# A helical minibinder against a bacterial CBS domain-containing protein

An arginine stands on a loop of the target, a bacterial CBS domain-containing protein, placing a positive charge beside a largely hydrophobic helical surface. An 87-residue minibinder approaches this site with its first and third helices. All structures and outcomes here come from computation, and none reflects a measured affinity.

Target sequence: MSPSDAADLLADLPEERAEEILEGMEQEKAEDLRELLVHSDETAGGLMTTSYLSLTPGVTVETAMARLRAEAPNLDIVDYIFVVDEEEGLQGAVSIRDLLTAQSHQPLSQIQTPRVVSVKLDEHQNEVVEAFAKYGFRAIPVVDEENHLKGVIGFRSVLEVLAPDAG

Starting binder: SLGDLTSEEGLQLLLRMLIRARKMIENGDDPEVIKAFLEEELSIVNYFLERIKIYDYFDYEIYLDQKREKEIAQQYMAIVERLIAAQ

The predicted pose of the binder on its target:
Amino acid sequence: MSPSDAADLLADLPEERAEEILEGMEQEKAEDLRELLVHSDETAGGLMTTSYLSLTPGVTVETAMARLRAEAPNLDIVDYIFVVDEEEGLQGAVSIRDLLTAQSHQPLSQIQTPRVVSVKLDEHQNEVVEAFAKYGFRAIPVVDEENHLKGVIGFRSVLEVLAPDAG
Amino acid sequence: SLGDLTSEEGLQLLLRMLIRARKMIENGDDPEVIKAFLEEELSIVNYFLERIKIYDYFDYEIYLDQKREKEIAQQYMAIVERLIAAQ
């Protein structure tokens, strides 16, 4: 079950029940879910997942490929690896195609797309859907006002915005 | 590239068609016109889905990309089928 799926299930429960479940979880995982639950359903914060891979700029292509191969079965977002600094400031993104075409010894800082398009936590989901439709994004990172990576919106989550409610 | 549903152009097309269908429904357009539009889009996506081949066991990155394309196509078709059923 992805973090986004877990947050959706918890949001449908009485608050006391959701809190009991969160208290039974690992602290880091519980904090991730709490952050997802705080954000409104109709914003980027409510639409995002925390199930993605982020790495620091000095990591090599070879190491990034190994990490992706090991973790991909359990990630919601596999289209990109996001490059973040020590304070989780978003520096760039690396696609699977970028990894395939780069030399194995190169650090991610040398191959990343450095000024990635991002959205803020409070961006309305309709604006996100329009951006995906306009540009054909596979995923968009979600950042706070200090440019810290908080989550990622994938194309499949955008499709669900357009799905009938009775699904 | 038109044969790749997960290209930028492919993803744009999928979303634009679904957004258009949702607007036709919101406008109260004729349900039979909406259904015909949705059925045409199902046919196009199913055509691509039937032609997605997953092999080359040494190229995990191509495997992931093709698997993701199949998952997106299946999700899209399920959403469209639910919209048709609601008409």

Each mutant is built from the best design so far, the incumbent, and compared with it. Mutations always refer to the binder.

## 1. I72W

I72W is predicted to bind far more weakly. Binder Ile72, on helix 3, lies against target Phe155 and Arg156, whereas the tryptophan mutant has no reliable docked structure. An indole ring is probably too bulky for this space. The starting design stays.

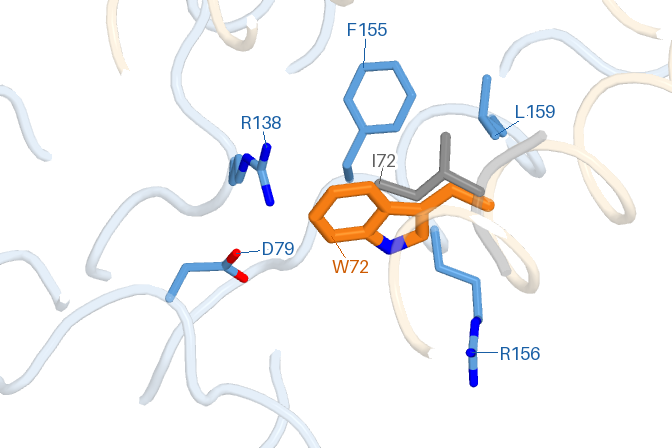
I72W near target Arg138, Phe155 and Arg156, with the old side chain gray, the new one orange and target residues blue. Dashes in these pictures mark polar contacts in a single prediction; a bond that most other predictions lack is treated as absent in the text.

## 2. L15N and L64R

Together, L15N and L64R rank far worse and are discarded. Binder Leu15, on helix 1, nestles among target Phe132, Ala133, Phe155 and Val158, while binder Leu64, on helix 3, only grazes target Ala72. The mutant cannot be placed with confidence. A polar amide in that hydrophobic cluster is a plausible cause, but the arginine may contribute.

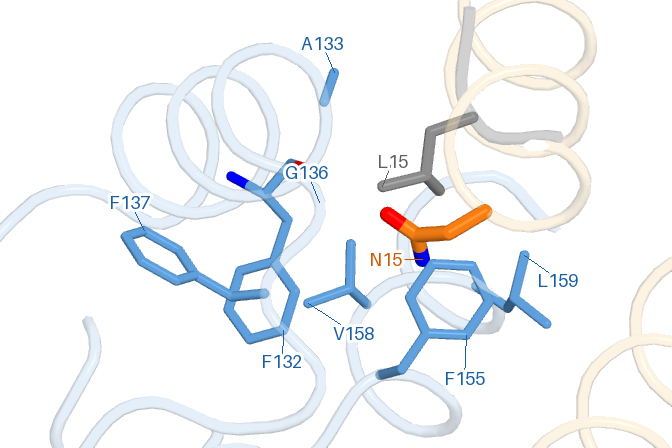
L15N, laid onto the incumbent's pose, near target Phe132, Ala133, Phe155 and Val158.

## 3. E61I

E61I is expected to help. Binder Glu61, on helix 3, forms a salt bridge with target Arg69 but lies against the target's nonpolar Met65, Ile96 and Leu100. Isoleucine keeps those neighbours, adds target Leu68 and rests against Arg69, whose charge now pairs with binder Asp59. The patch seems to prefer a hydrocarbon to a carboxylate, which is costly to strip of water. This mutant becomes the incumbent.

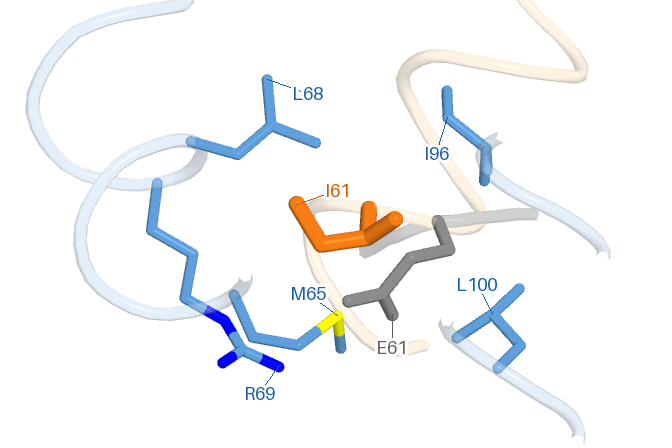
E61I among target Met65, Leu68, Arg69, Ile96 and Leu100.

## 4. R68Q and E69D

The predicted effect of R68Q with E69D is strongly negative. On the binder's helix 3, Arg68 pairs with target Asp79, and Glu69 has no steady partner. No dependable complex emerges for the mutant. The lost salt bridge could matter, as could aspartate's shorter reach and poorer helix propensity, but the pair cannot separate these. Neither mutation is kept.

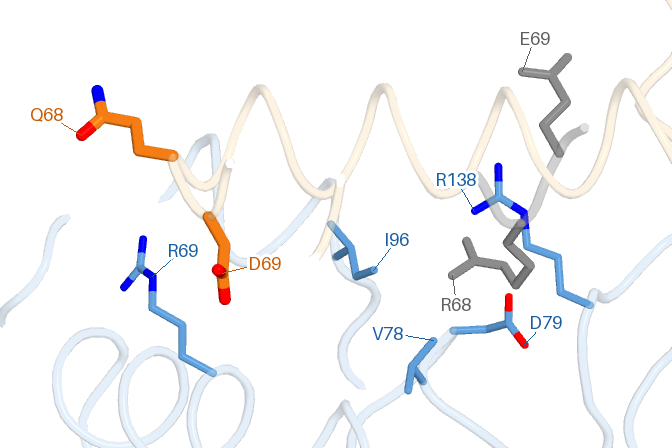
R68Q and E69D, laid onto the incumbent's pose, near target Val78, Asp79 and Arg138.

## 5. Y76F

Y76F ranks worse. Binder Tyr76, on helix 3, merely brushes target Leu159; without the hydroxyl, the ring settles against both Leu159 and target Phe155. Elsewhere, the binder loses the Glu71 salt bridge to target Arg156 and two contacts with target Arg138, the backbone hydrogen bond from Thr6 and the packing of Leu11. These losses may outweigh the closer fit. The incumbent stands.

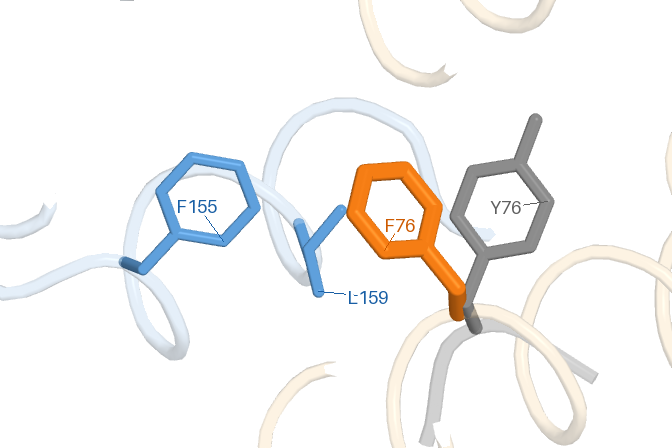
Y76F beside target Phe155 and Leu159.

## 6. R22K

R22K leaves the ranking essentially unchanged and is not adopted. Binder Arg22, on helix 1, leans on target Leu162 and donates a hydrogen bond to its backbone. Lysine does both, which suggests that either long, amine- or guanidinium-tipped side chain can serve.

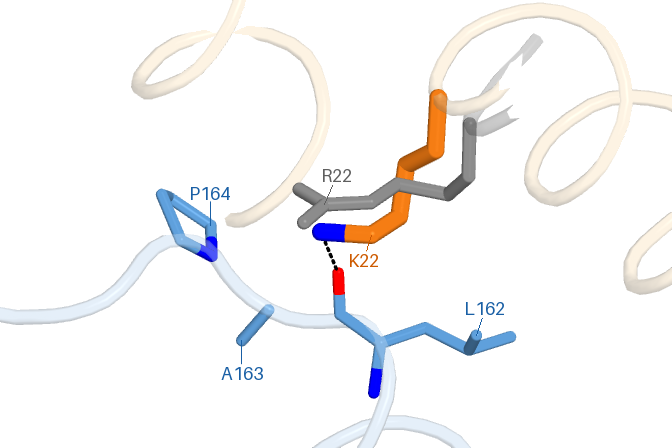
R22K near target Leu162, Ala163 and Pro164.

## 7. L18F and E71Y

The mutant carrying L18F and E71Y is expected to be a much weaker binder. Binder Leu18, on helix 1, touches target Leu162, and binder Glu71, on helix 3, pairs with target Arg156. With both made aromatic, the docking is uncertain. Crowding at the first position or loss of charge at the second could be responsible. Both are dropped.

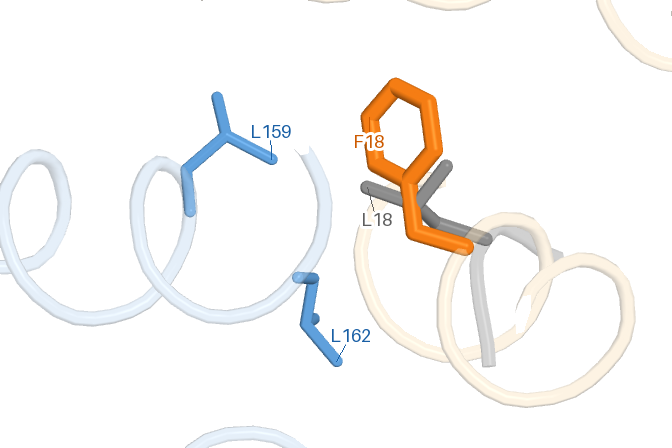
L18F beside target Leu159 and Leu162.

## 8. Y60K and D65R

Combining Y60K with D65R is expected to hurt badly. On the binder's helix 3, Tyr60 lies against target Arg69, and Asp65 forms a salt bridge with target Arg138. The mutant has no convincing placement. Each mutation puts a positive charge where a target arginine was the partner, so repulsion is a reasonable inference for either. The incumbent remains.

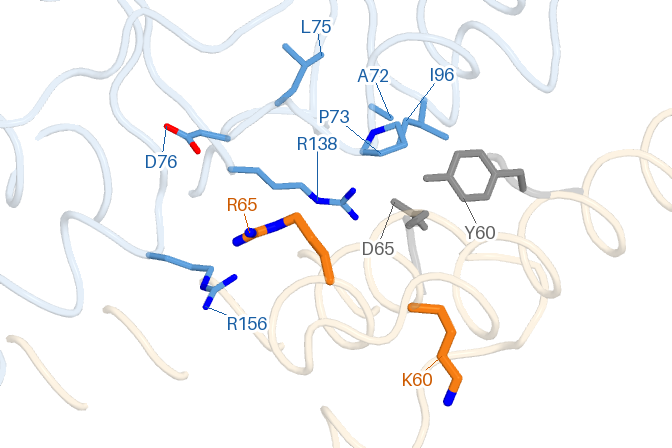
Y60K and D65R, laid onto the incumbent's pose, with target Pro73, Ile96 and Arg138 among the residues drawn.

## 9. F58E and Y76F

With F58E and Y76F, the design is predicted to bind more tightly. Binder position 58, in a loop, has no steady target contact before or after, and binder Phe76 again meets target Phe155 and Leu159. Binder Arg16 gains a hydrogen bond to the backbone of target Ala133 and binder Lys23 a salt bridge to target Glu130, while binder Asp4 and Thr6 let go of target Arg97 and Arg138.

Because Y76F alone ranks worse on the same background, F58E makes the difference, at least alongside Phe76. Its own contacts do not explain why. Both mutations are carried forward.

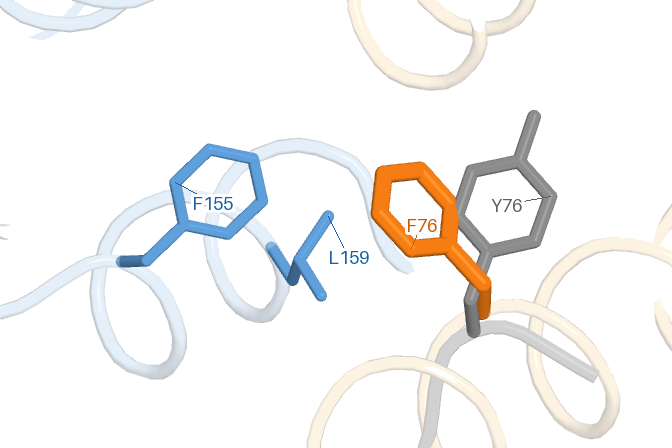
Y76F against target Phe155 and Leu159.

## 10. L11D

L11D ranks far worse and is rejected. Binder Leu11, on helix 1, covers target Phe155, and the aspartate mutant finds no trustworthy docking. A short, charged side chain is presumably a poor replacement for hydrocarbon against this ring.

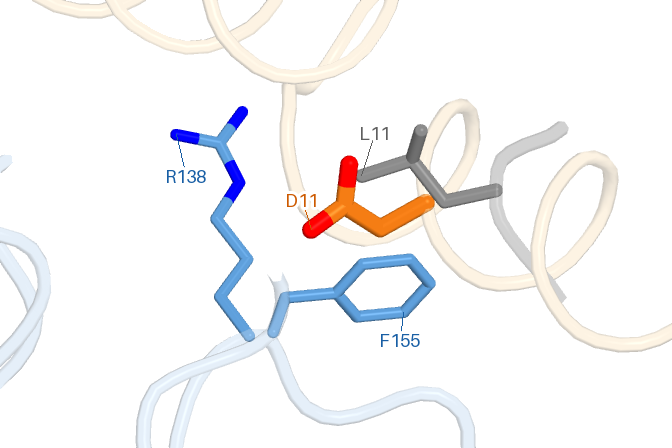
L11D, laid onto the incumbent's pose, near target Arg138 and Phe155.

## 11. E71H

For E71H, the predicted effect is sharply negative. Binder Glu71 holds a salt bridge with target Arg156 that histidine cannot reproduce, and the mutant's placement is unresolved. This single change suggests that the acid matters, as it may in mutant 7. Glu71 is retained.

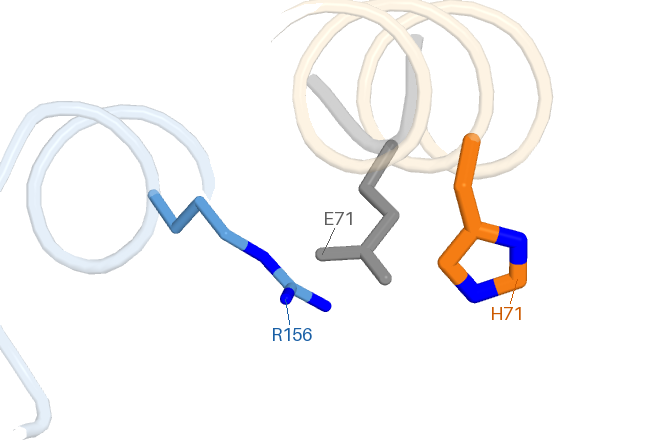
E71H, laid onto the incumbent's pose, beside target Arg156.

## 12. R22L

R22L is expected to make a far weaker binder. Binder Arg22 both touches target Leu162 and bonds to its backbone; with leucine, no credible complex is obtained. Since lysine is tolerated, reach and a positively charged hydrogen-bond donor appear to be what leucine lacks. Arg22 stays.

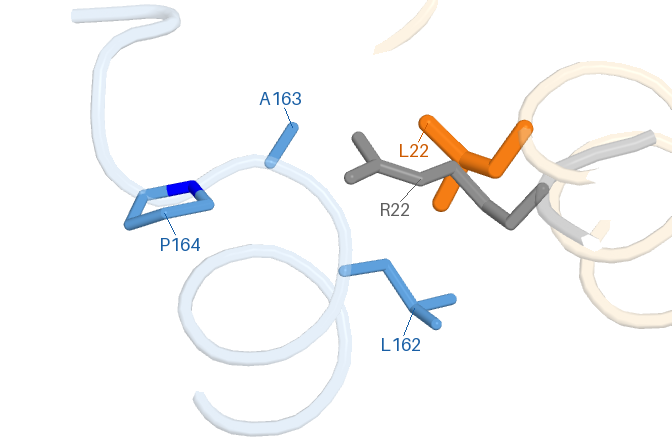
R22L near target Leu162, Ala163 and Pro164.

## 13. R68Q

On its own, R68Q ranks better. In this incumbent, binder Arg68 no longer pairs with target Asp79. It bonds to the backbone of target Asp76 and touches target Val78, close to the like charge of target Arg156. Glutamine gives up that bond but keeps the Val78 contact, and probably relieves repulsion. Binder Asp65 also gains a backbone hydrogen bond with target Arg138.

The contrast with mutant 4 casts suspicion on E69D, although the backgrounds differ. Gln68 joins the incumbent.

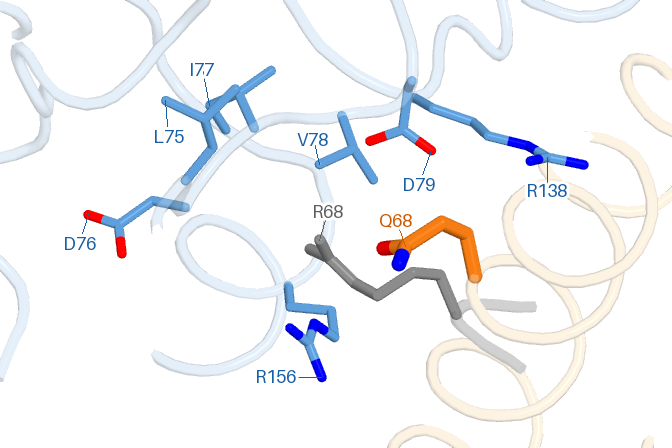
R68Q near target Asp76, Val78, Asp79 and Arg156.

## 14. E41I

E41I has no appreciable predicted effect. Binder position 41 lies on helix 2 and makes no lasting target contact as either glutamate or isoleucine, which fits the neutral result. The mutation is not kept.

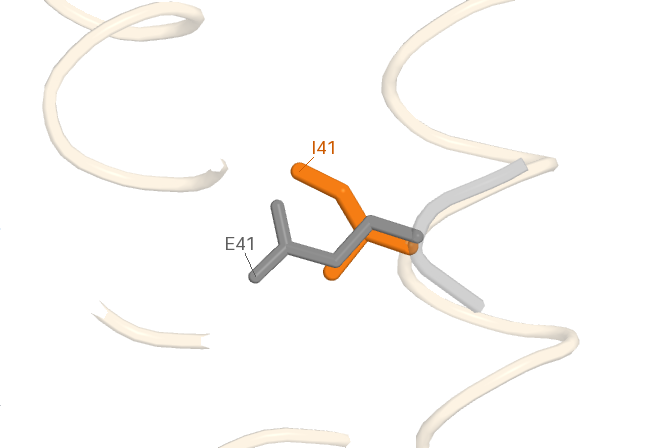
E41I, with no target residue close enough to be drawn.

## 15. L11S and E69W

L11S paired with E69W is predicted to bind much more weakly. Binder Leu11 rests on target Gly136 and Phe155, and binder Glu69 now forms a salt bridge with target Arg138. The mutant yields no secure binding geometry. Serine offers little hydrophobic surface and tryptophan no negative charge, so either could account for the result. Both are set aside.

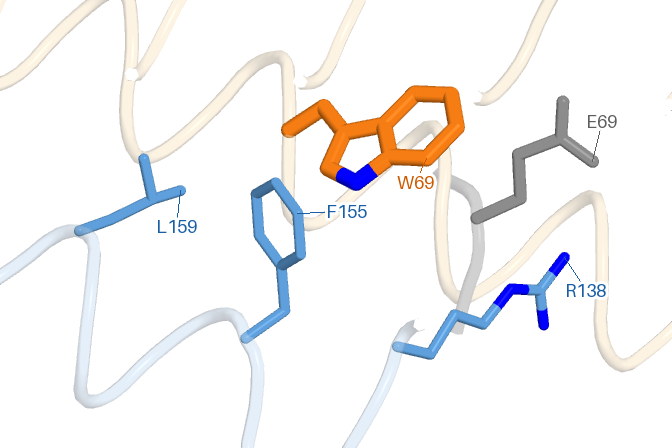
E69W, laid onto the incumbent's pose, near target Arg138, Phe155 and Leu159.

## 16. D65G

D65G is expected to hurt. Binder Asp65 touches target Ile96 and holds target Arg138 through a salt bridge and a backbone hydrogen bond. The glycine mutant still docks, but none of these contacts persists. Their loss is the likely cost, perhaps compounded by glycine's tendency to loosen helices. Asp65 remains.

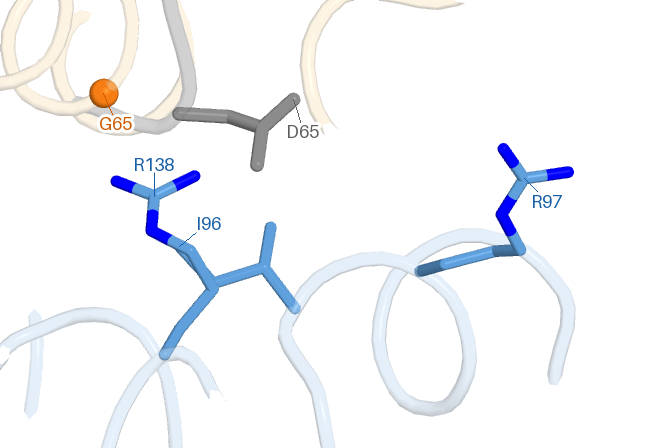
D65G near target Ile96, Arg97 and Arg138.

## 17. I61E and Q68Y

I61E with Q68Y ranks far worse and is not adopted. Binder Ile61 contacts target Leu68, Arg69, Ile96 and Leu100. Glutamate keeps the last two and touches target Met65, but forms no salt bridge with Arg69. Binder position 68 trades target Val78 for Asp79 and Arg138, and binder Asp65 loses its backbone hydrogen bond with Arg138. A penalty for Glu61 would agree with mutant 3, though the tyrosine's share is unknown.

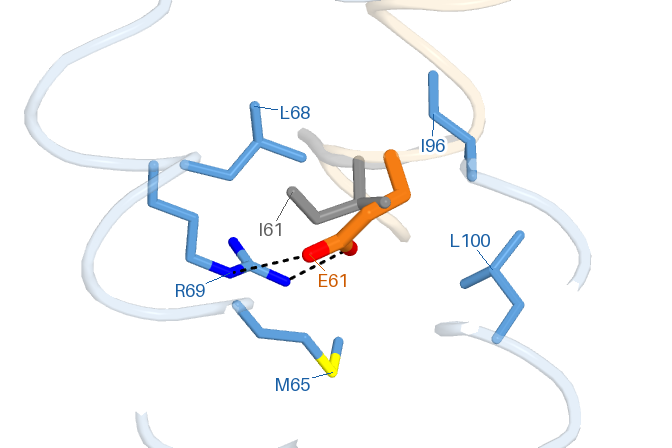
I61E among target Met65, Leu68, Arg69, Ile96 and Leu100.

## What the predictions favor

The best design is mutant 13, which carries F58E, E61I, R68Q and Y76F. It ranks far better than the start, and its interface is modelled with confidence.

Final binder: SLGDLTSEEGLQLLLRMLIRARKMIENGDDPEVIKAFLEEELSIVNYFLERIKIYDYEDYIIYLDQKQEKEIAQQFMAIVERLIAAQ

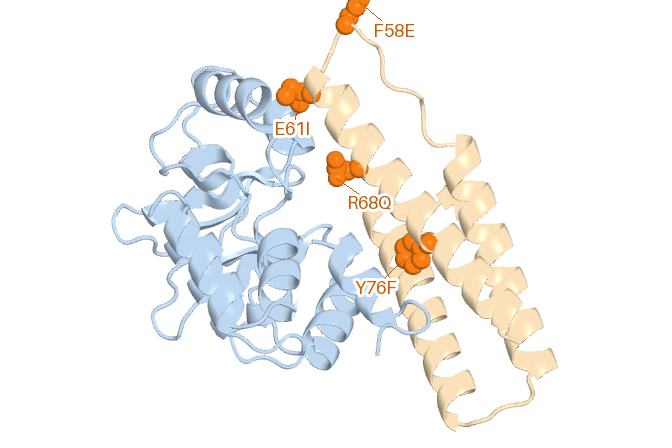
The final complex, with the target pale blue, the binder pale orange and side chains that differ from the start shown as orange spheres.

The predictions favor hydrophobic side chains on two target patches. Binder Leu11, Leu15, Ile72 and Phe76 gather around target Phe155, while binder Ile61 occupies the patch formed by target Leu68, Ile96 and Leu100. Phe76 ranks better only in company with the binder's Glu58.

Around these patches, the favored binder presents acids to the target's arginines: Asp65 and Glu69 to Arg138, and Glu71 to Arg156. Binder position 68, near Arg156, does better with neutral glutamine than with arginine in the later background. Binder position 22 suits arginine or lysine, which can reach the backbone of target Leu162.

The changes to avoid in the binder are acids at the hydrophobic positions 11 and 61, tryptophan at 72, leucine at 22, and loss of the carboxylate at 65 or 71. Paired mutations also suggest caution with a polar residue at 15 and with added positive charge facing the target's arginines.